The target is a stress-response A/B barrel domain-containing protein from Hyphomicrobiales.

Target sequence: MIQHCVFLRFKAAVQEAEKQAIYAAIADLKDVVPGMLEVKAGANVSPEGLASGYNDGFIVTFEDEMVRDYYLKHPKHVEVGERIVGATDGGLAGILVFDLAH

Starting minibinder sequence: RSLSEEEVAAVFARLSPFLFEEAKRFRERKKGEGVTQNDLYAFLKSAAAGRSDFDALDSAEKAQLLFDVIAAVERQ

The two are predicted to dock like this:
Amino acid sequence: MIQHCVFLRFKAAVQEAEKQAIYAAIADLKDVVPGMLEVKAGANVSPEGLASGYNDGFIVTFEDEMVRDYYLKHPKHVEVGERIVGATDGGLAGILVFDLAH
Amino acid sequence: RSLSEEEVAAVFARLSPFLFEEAKRFRERKKGEGVTQNDLYAFLKSAAAGRSDFDALDSAEKAQLLFDVIAAVERQ
């Protein structure tokens, strides 16, 4: 099982509605990716001051690495990925990805 | 080395009929038990594992093959 964790530094001008639209577009991929099990998204609520500007994000649960890789290549995911890059501070630099296998 | 598009298509053509029949038998065996797409995926992954031509596919290609078979079975 894969937890695909995506932590984001959104540009200051990005509104909550745009963040929610991005998350909804990710969640919609569940309809076309068998084995995409769950999407959780929201603000970083850690009180420790250790976020390094990654104040928002989402976590996708996949059955395995094959499903994760299919998702990454899916045209609808590529579109949302471009939308995310346009919304993050520093583009790719504002995206931190951590994949946990268990 | 990765396979060409033509080599991938050849693997799909060889494995799809076999996996389709395996999925149909699995689904018929479980009739009335509520077989999900995830149940089919897990079963087909096990049925394909260790076959040299399946193993030569990359991870996304492996998932694509299994999803194509699931879609075909569900159209039945």

All structures and changes in binding described here are predictions from a computational model, not measurements.

## Variant 1

With the starting design as the reference, the binder replacements D58W, S59R, K62W and A63L are computed to be strongly unfavorable. In the reference, D58 forms a salt bridge with target K73, S59 hydrogen-bonds to target D69, and S59, K62 and A63 lie against target M66. The variant has no reliable binding pose. Lost charge pairing and crowding around M66 are both plausible causes.

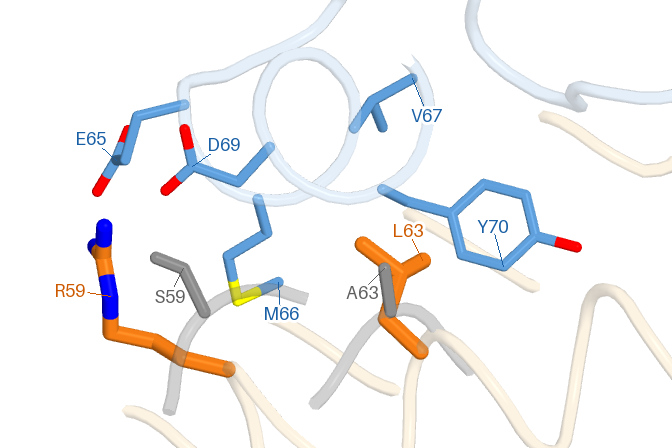
S59R and A63L, overlaid on the reference pose near target M66, D69 and Y70, with old side chains gray, new ones orange and target residues blue. Dashes in these pictures mark polar contacts in a single prediction; a bond that most other predictions lack is treated as absent in the text.

## Variant 2

N38M, K62Y, A63L and F67L together are computed to be highly unfavorable. Binder N38, in helix 2, hydrogen-bonds to the backbone of target G35, a role that methionine suits poorly. The other replacements reshape the face of helix 4 that meets target P34, M66, V67 and Y70. No dependable complex emerges, so either region could be responsible.

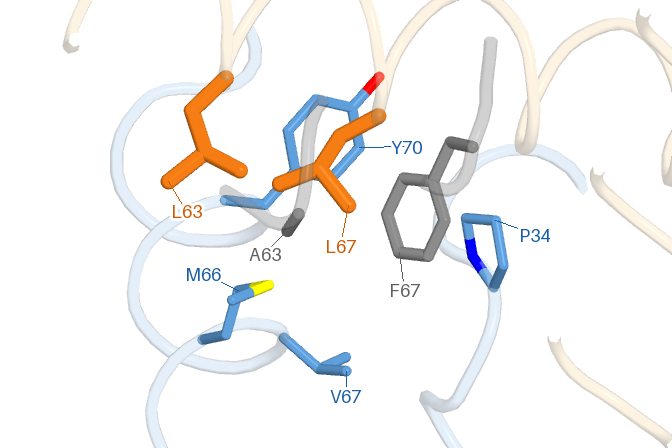
F67L and A63L beside target P34, M66, V67 and Y70.

## Variant 3

For N38L, Y41D, Q64T and F67M, the computed effect is very unfavorable. Binder Y41 rests against target E63, D64, M66 and V67 and hydrogen-bonds to D64. Aspartate would remove the ring and bring negative charge toward two acidic residues. Leucine also lacks the amide of N38, while the other replacements alter contacts with target Y70. These explanations remain inferences, as the variant's placement is uncertain.

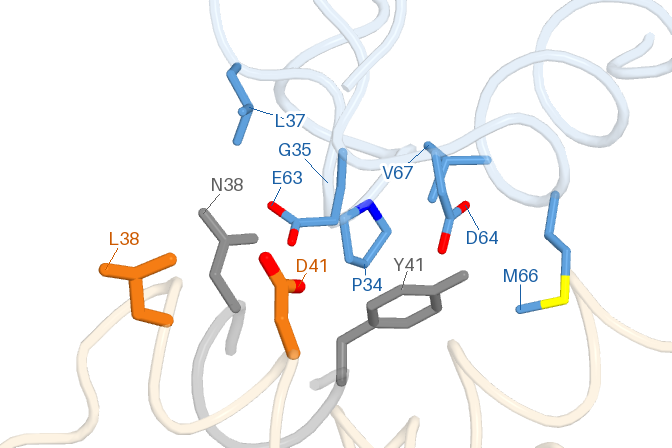
Y41D and N38L, overlaid on the reference pose near target G35, L37, E63 and D64.

## Variant 4

Combining N38H, Y41F, K62Q and A63L is computed to be markedly unfavorable. Phenylalanine preserves the ring of binder Y41 but lacks the hydroxyl that can bond to target D64. Histidine changes the geometry available for bonding to target G35, and leucine adds bulk where A63 meets target M66 and Y70. The model cannot place this binder with confidence, and the contributions are inseparable.

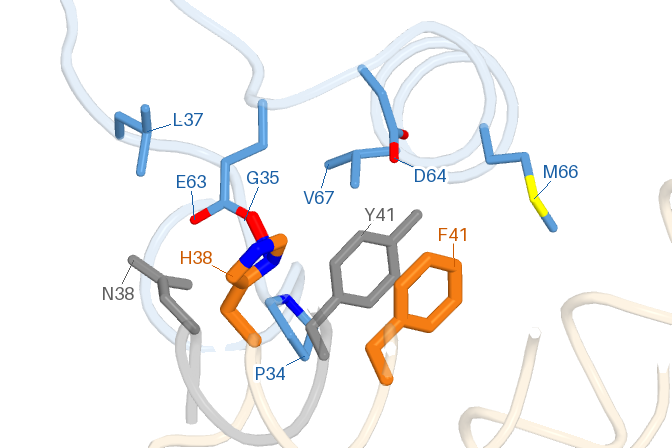
Y41F and N38H near target G35, L37, E63 and D64.

## Variant 5

The pair K45E and A60R is computed to be strongly unfavorable. Binder K45 forms a salt bridge with target D64, and A60 sits against target D69 and K73. Glutamate would turn an attraction into a repulsion, while arginine puts a long, positive side chain near the target lysine. Either could explain why no reliable pose is found.

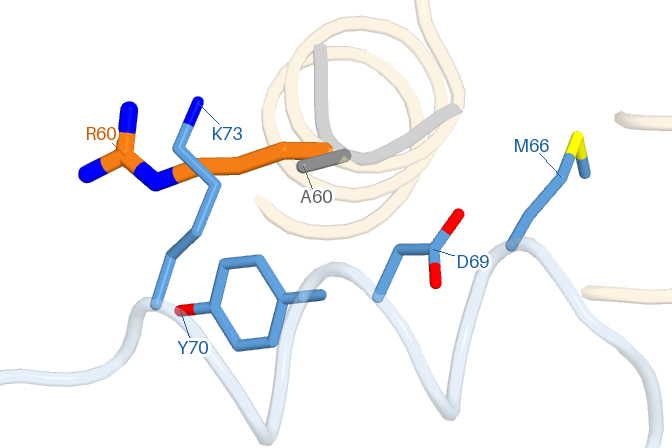
A60R, overlaid on the reference pose beside target D69, Y70 and K73.

## Variant 6

Y41L, K62M, A63F and L66I give a variant computed to be highly unfavorable. Binder L66 only grazes target M66, whereas Y41, K62 and A63 all lie firmly against it. The new residues are hydrophobic, yet yield no well-defined complex. Leucine cannot hydrogen-bond to target D64, and phenylalanine may be too large for the space A63 occupies beside target Y70.

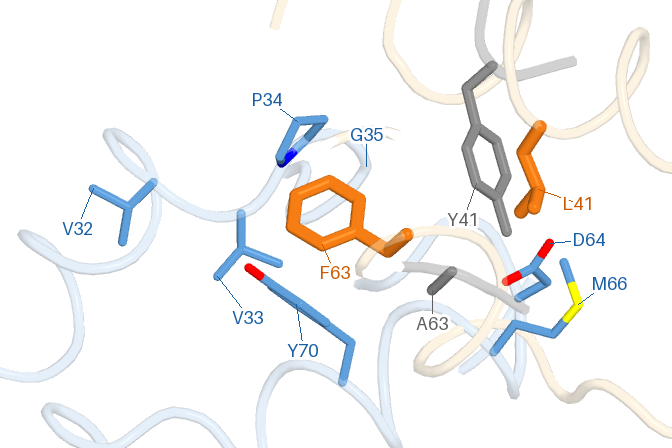
Y41L and A63F, overlaid on the reference pose near target P34, D64, M66 and Y70.

## Variant 7

N38S with D58N is computed to be unfavorable. Both replacements are chemically conservative, but serine may be too short to reach the backbone of target G35, and asparagine in the binder loop lacks the charge that pairs with target K73. The pose becomes uncertain, suggesting that polarity alone is insufficient at one or both positions.

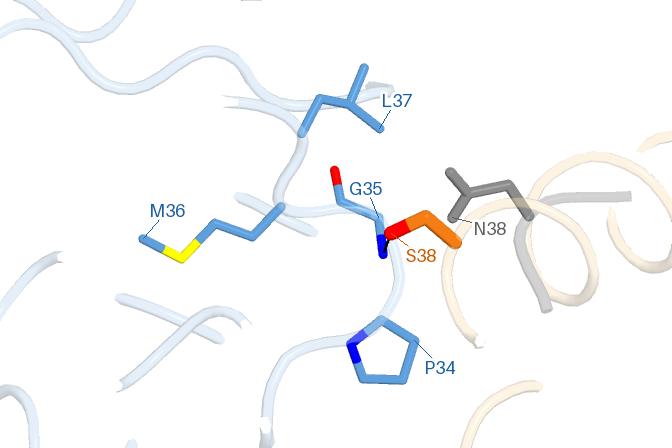
N38S beside target P34, G35, M36 and L37.

## Variant 8

The set Y41L, A60L, K62L and F67V is computed to be very unfavorable. It removes the binder's aromatic rings from either side of target V67, along with the tyrosine hydrogen bond to target D64. It also places a larger nonpolar group against charged target D69 and K73. Without a trustworthy model of the complex, the loss cannot be assigned to one change.

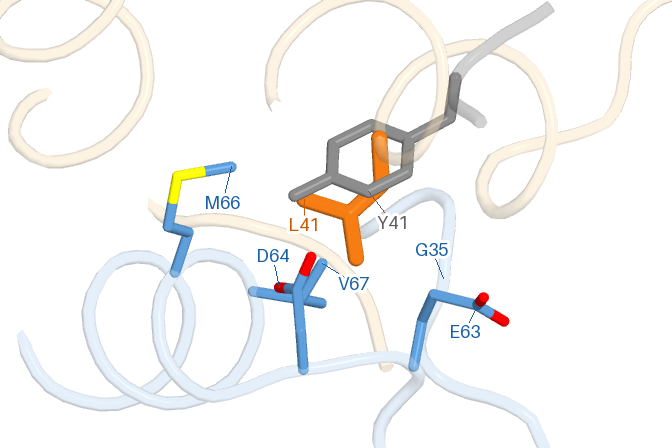
Y41L, overlaid on the reference pose near target E63, D64, M66 and V67.

## Variant 9

Introducing Y41Q and Q64Y is computed to be strongly unfavorable, and no convincing pose remains. Glutamine at binder position 41 can donate hydrogen bonds but lacks the reach and flat surface with which tyrosine spans target E63, D64, M66 and V67. At position 64, a rigid ring replaces a flexible chain against target Y70 and may fit less well.

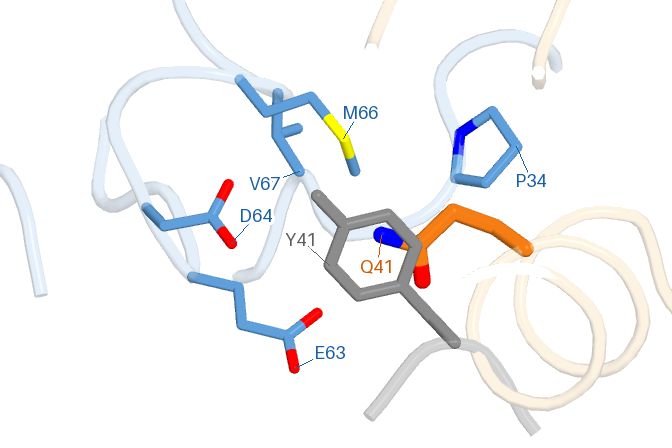
Y41Q near target E63, D64, M66 and V67.

## Variant 10

N38Y, Q64S, L66Q and F67L are jointly computed to be markedly unfavorable. Tyrosine is much bulkier than the asparagine that bonds to target G35, and serine offers target Y70 less surface than Q64 does. Binder L66 has little target contact, so a polar residue there might instead disturb the binder's own packing. The binding mode is unresolved, leaving these ideas and the role of F67L untested.

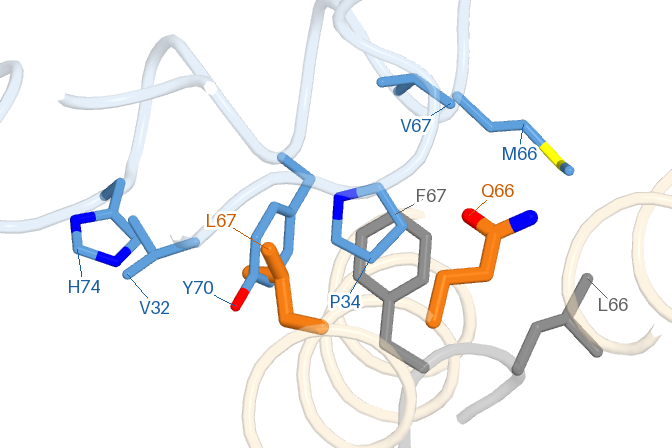
F67L and L66Q, overlaid on the reference pose near target P34, M66, V67 and Y70.

## Variant 11

For Y41F and S59A, the computed result is highly unfavorable. Each replacement deletes only a hydroxyl from the binder, at residues that hydrogen-bond to target D64 and D69, respectively. The variant has no reliable pose despite its nearly unchanged shape, which suggests that at least one of these bonds helps anchor the reference.

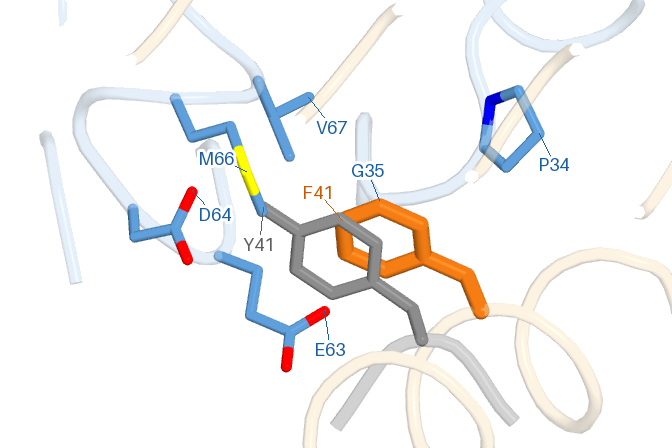
Y41F near target E63, D64, M66 and V67.

## Variant 12

S59Q and F67A together are computed to be strongly favorable, and this variant becomes the reference. Binder Q59 hydrogen-bonds to target E65 instead of D69 while still lying against M66 and D69. Binder A67 keeps contact with target P34 and Y70 but no longer meets V67.

Helix 2 also gains contacts: Q37 bonds to the backbone of target K30, N38 meets target L37, and Y41 reaches target P34. Removing the phenyl ring may let the binder settle differently around P34, although neither replacement is tested alone.

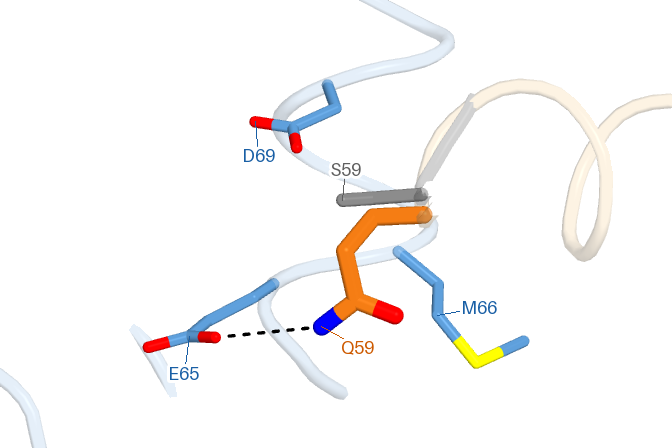
S59Q beside target E65, M66 and D69.

## Variant 13

Against the new reference, N38M with A60Y is computed to be very unfavorable. Methionine might preserve the contact of binder N38 with target L37, but is a poor substitute in the hydrogen bond to G35. Tyrosine demands far more room than A60 against target D69 and K73. Either mismatch could account for the absence of a dependable pose.

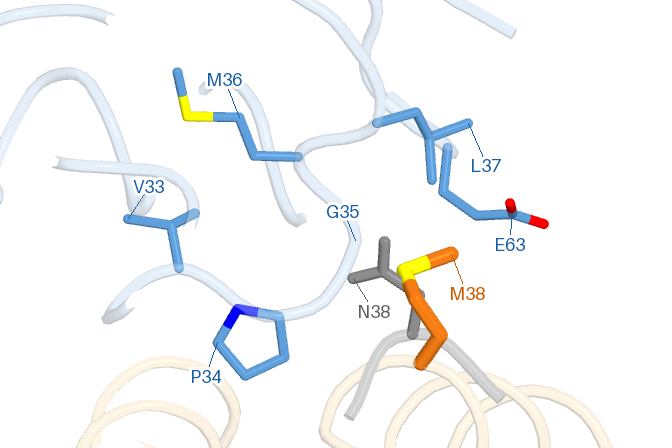
N38M, overlaid on the reference pose near target G35, M36 and L37.

## Variant 14

The combination Q37L, N38S, Y41E and F54I is computed to be strongly unfavorable. It alters the helix 2 residues that hydrogen-bond to target K30, G35 and D64, and sets glutamate near acidic target E63 and D64. Binder F54, in helix 3, only brushes target M66. The complex is poorly defined, and charge repulsion is one likely contributor.

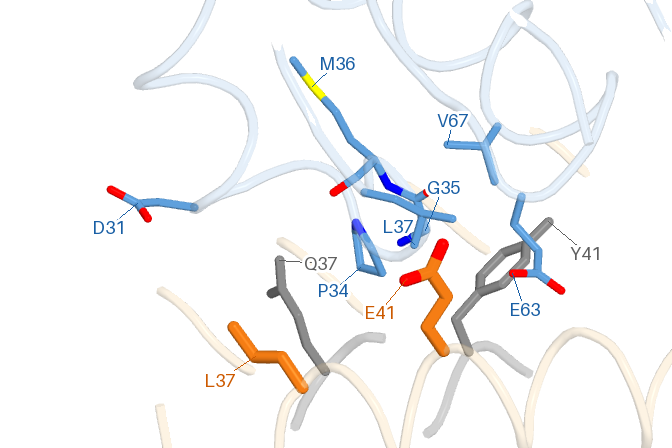
Y41E and Q37L, overlaid on the reference pose near target D31, P34, G35 and E63.

## Variant 15

A42R, A47V, D55E and Q59G are computed to be favorable as a group, and all are carried into the reference. Binder A42 scarcely reaches target E63, whereas R42 lies against it and forms a salt bridge. Positions 47 and 55 make no sustained target contact before or after.

G59 gives up the hydrogen bond to target E65 and only grazes M66 and D69, while binder Q37 shifts its backbone bond from target K30 to D31. The salt bridge is the most visible gain, but its contribution is not isolated.

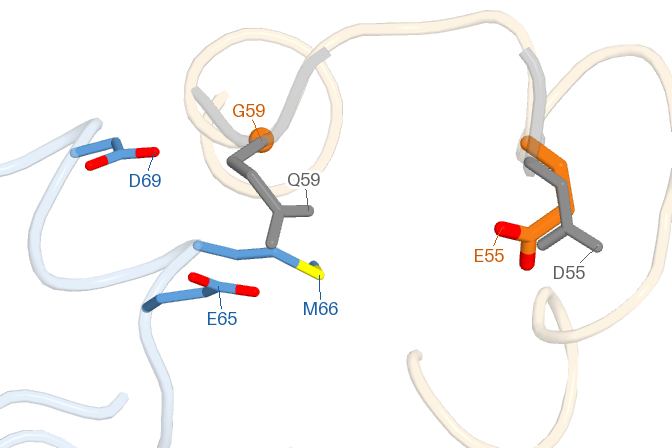
Q59G and D55E, shown with target E65, M66 and D69.

## Variant 16

Q37A with Q64M is computed to be favorable, making this variant the reference. Binder A37 loses the hydrogen bond to target D31 and most contact with P34, so those interactions appear dispensable. M64 lies against target Y70, as glutamine did. A flexible, nonpolar chain may suit that ring better, though the contacts alone do not explain the gain.

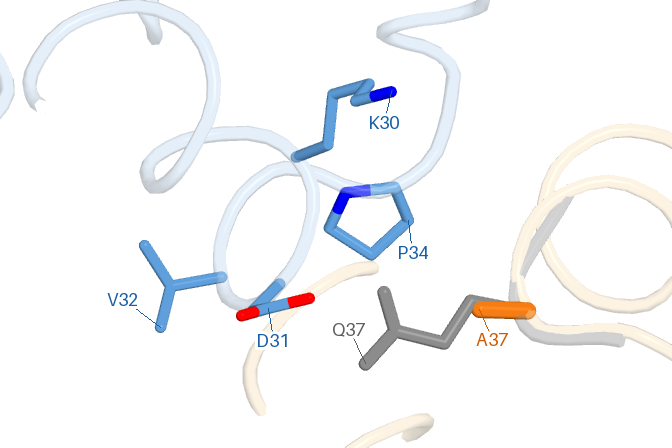
Q37A near target K30, D31, V32 and P34.

## Variant 17

The computed effect of D58S and M64F is unfavorable. Binder S58 has no lasting target contact, so the salt bridge with target K73 disappears, while F64 still rests on target Y70. The lost charge pair is the simpler explanation and agrees with variant 7, but a poorer fit of phenylalanine cannot be excluded.

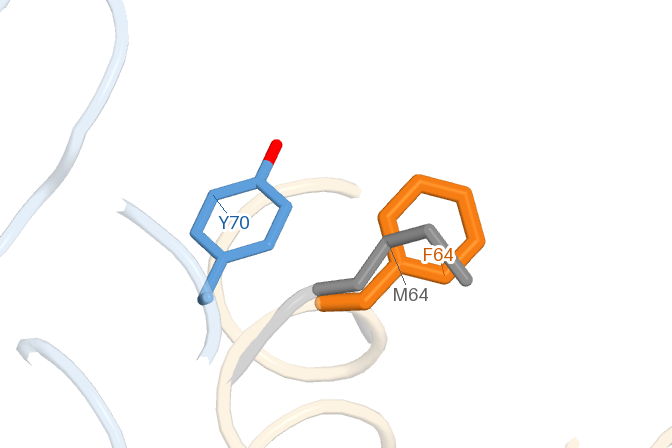
M64F against target Y70.

## Variant 18

K45W and A60G are together computed to be highly unfavorable. Tryptophan cannot reproduce the salt bridge from binder K45 to target D64. Glycine removes the methyl group that meets target D69 and K73 and may also loosen helix 4. No reliable pose survives. As in variant 5, the two positions change together, so their importance cannot be separated.

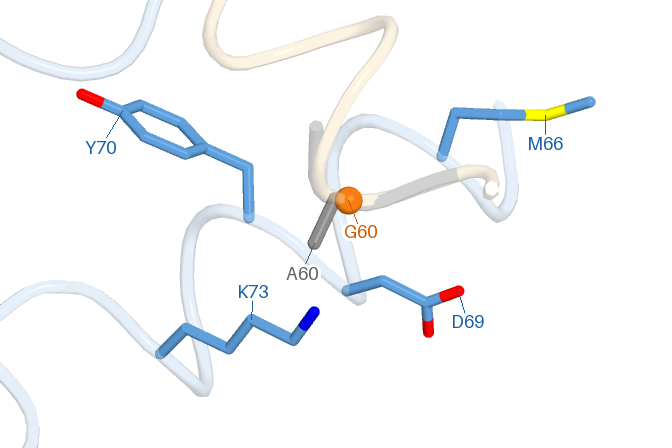
A60G beside target D69, Y70 and K73.

## Variant 19

R42A with G59S is computed to be essentially neutral, and the reference is retained. Binder A42 loses the salt bridge and nearly all contact with target E63, while S59 regains contact and a hydrogen bond with target D69. The effects may cancel, or both may be small. Neither interaction appears indispensable in this background.

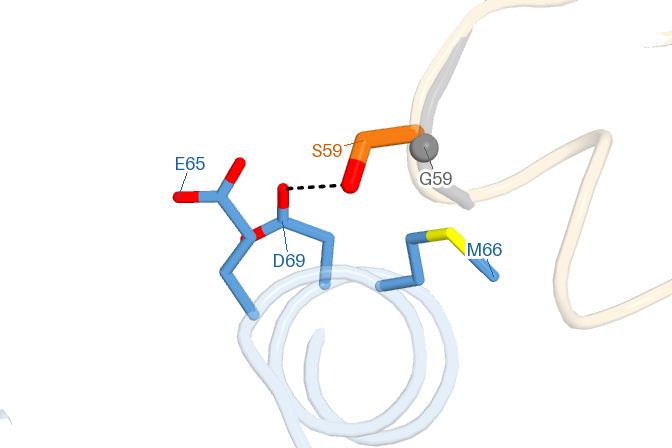
G59S beside target E65, M66 and D69.

## Final design and target preferences

The best design overall is variant 16, which carries Q37A, A42R, A47V, D55E, S59G, Q64M and F67A. It has a confidently modelled interface and is predicted to bind far better than the starting design.

Final sequence: RSLSEEEVAAVFARLSPFLFEEAKRFRERKKGEGVTANDLYRFLKSVAAGRSDFEALDGAEKAMLLADVIAAVERQ

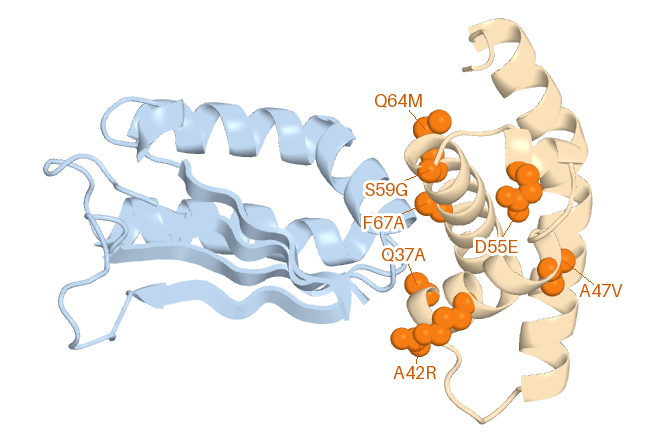
The final complex, with the target pale blue, the binder pale orange and side chains that differ from the start shown as orange spheres.

On binder helix 2, the predictions favor an asparagine at position 38, bonding to the backbone of target G35 and touching L37. They also favor a tyrosine at 41, spanning target P34, G35, E63, D64 and V67 and bonding to D64. Charges are best kept complementary: binder K45 pairs with target D64, D58 with target K73 and, less critically, R42 with target E63.

On helix 4, the preferred surface is compact and largely nonpolar. Binder A60 meets target D69 and K73, A63 meets target M66 and Y70, and A67 meets target P34 and Y70. Longer chains complete the surface, with binder K62 on target M66, M64 on target Y70 and I70 on target P34. Position 59 accommodates glycine, serine or glutamine, and position 37 needs no hydrogen bond.

The predictions argue against acidic residues at binder positions 41 and 45, bulky ones at 60 and 63, replacement of N38 or Y41, and loss of charge at 45 or 58. Because every variant combines replacements, these preferences are inferred from recurring patterns and contacts.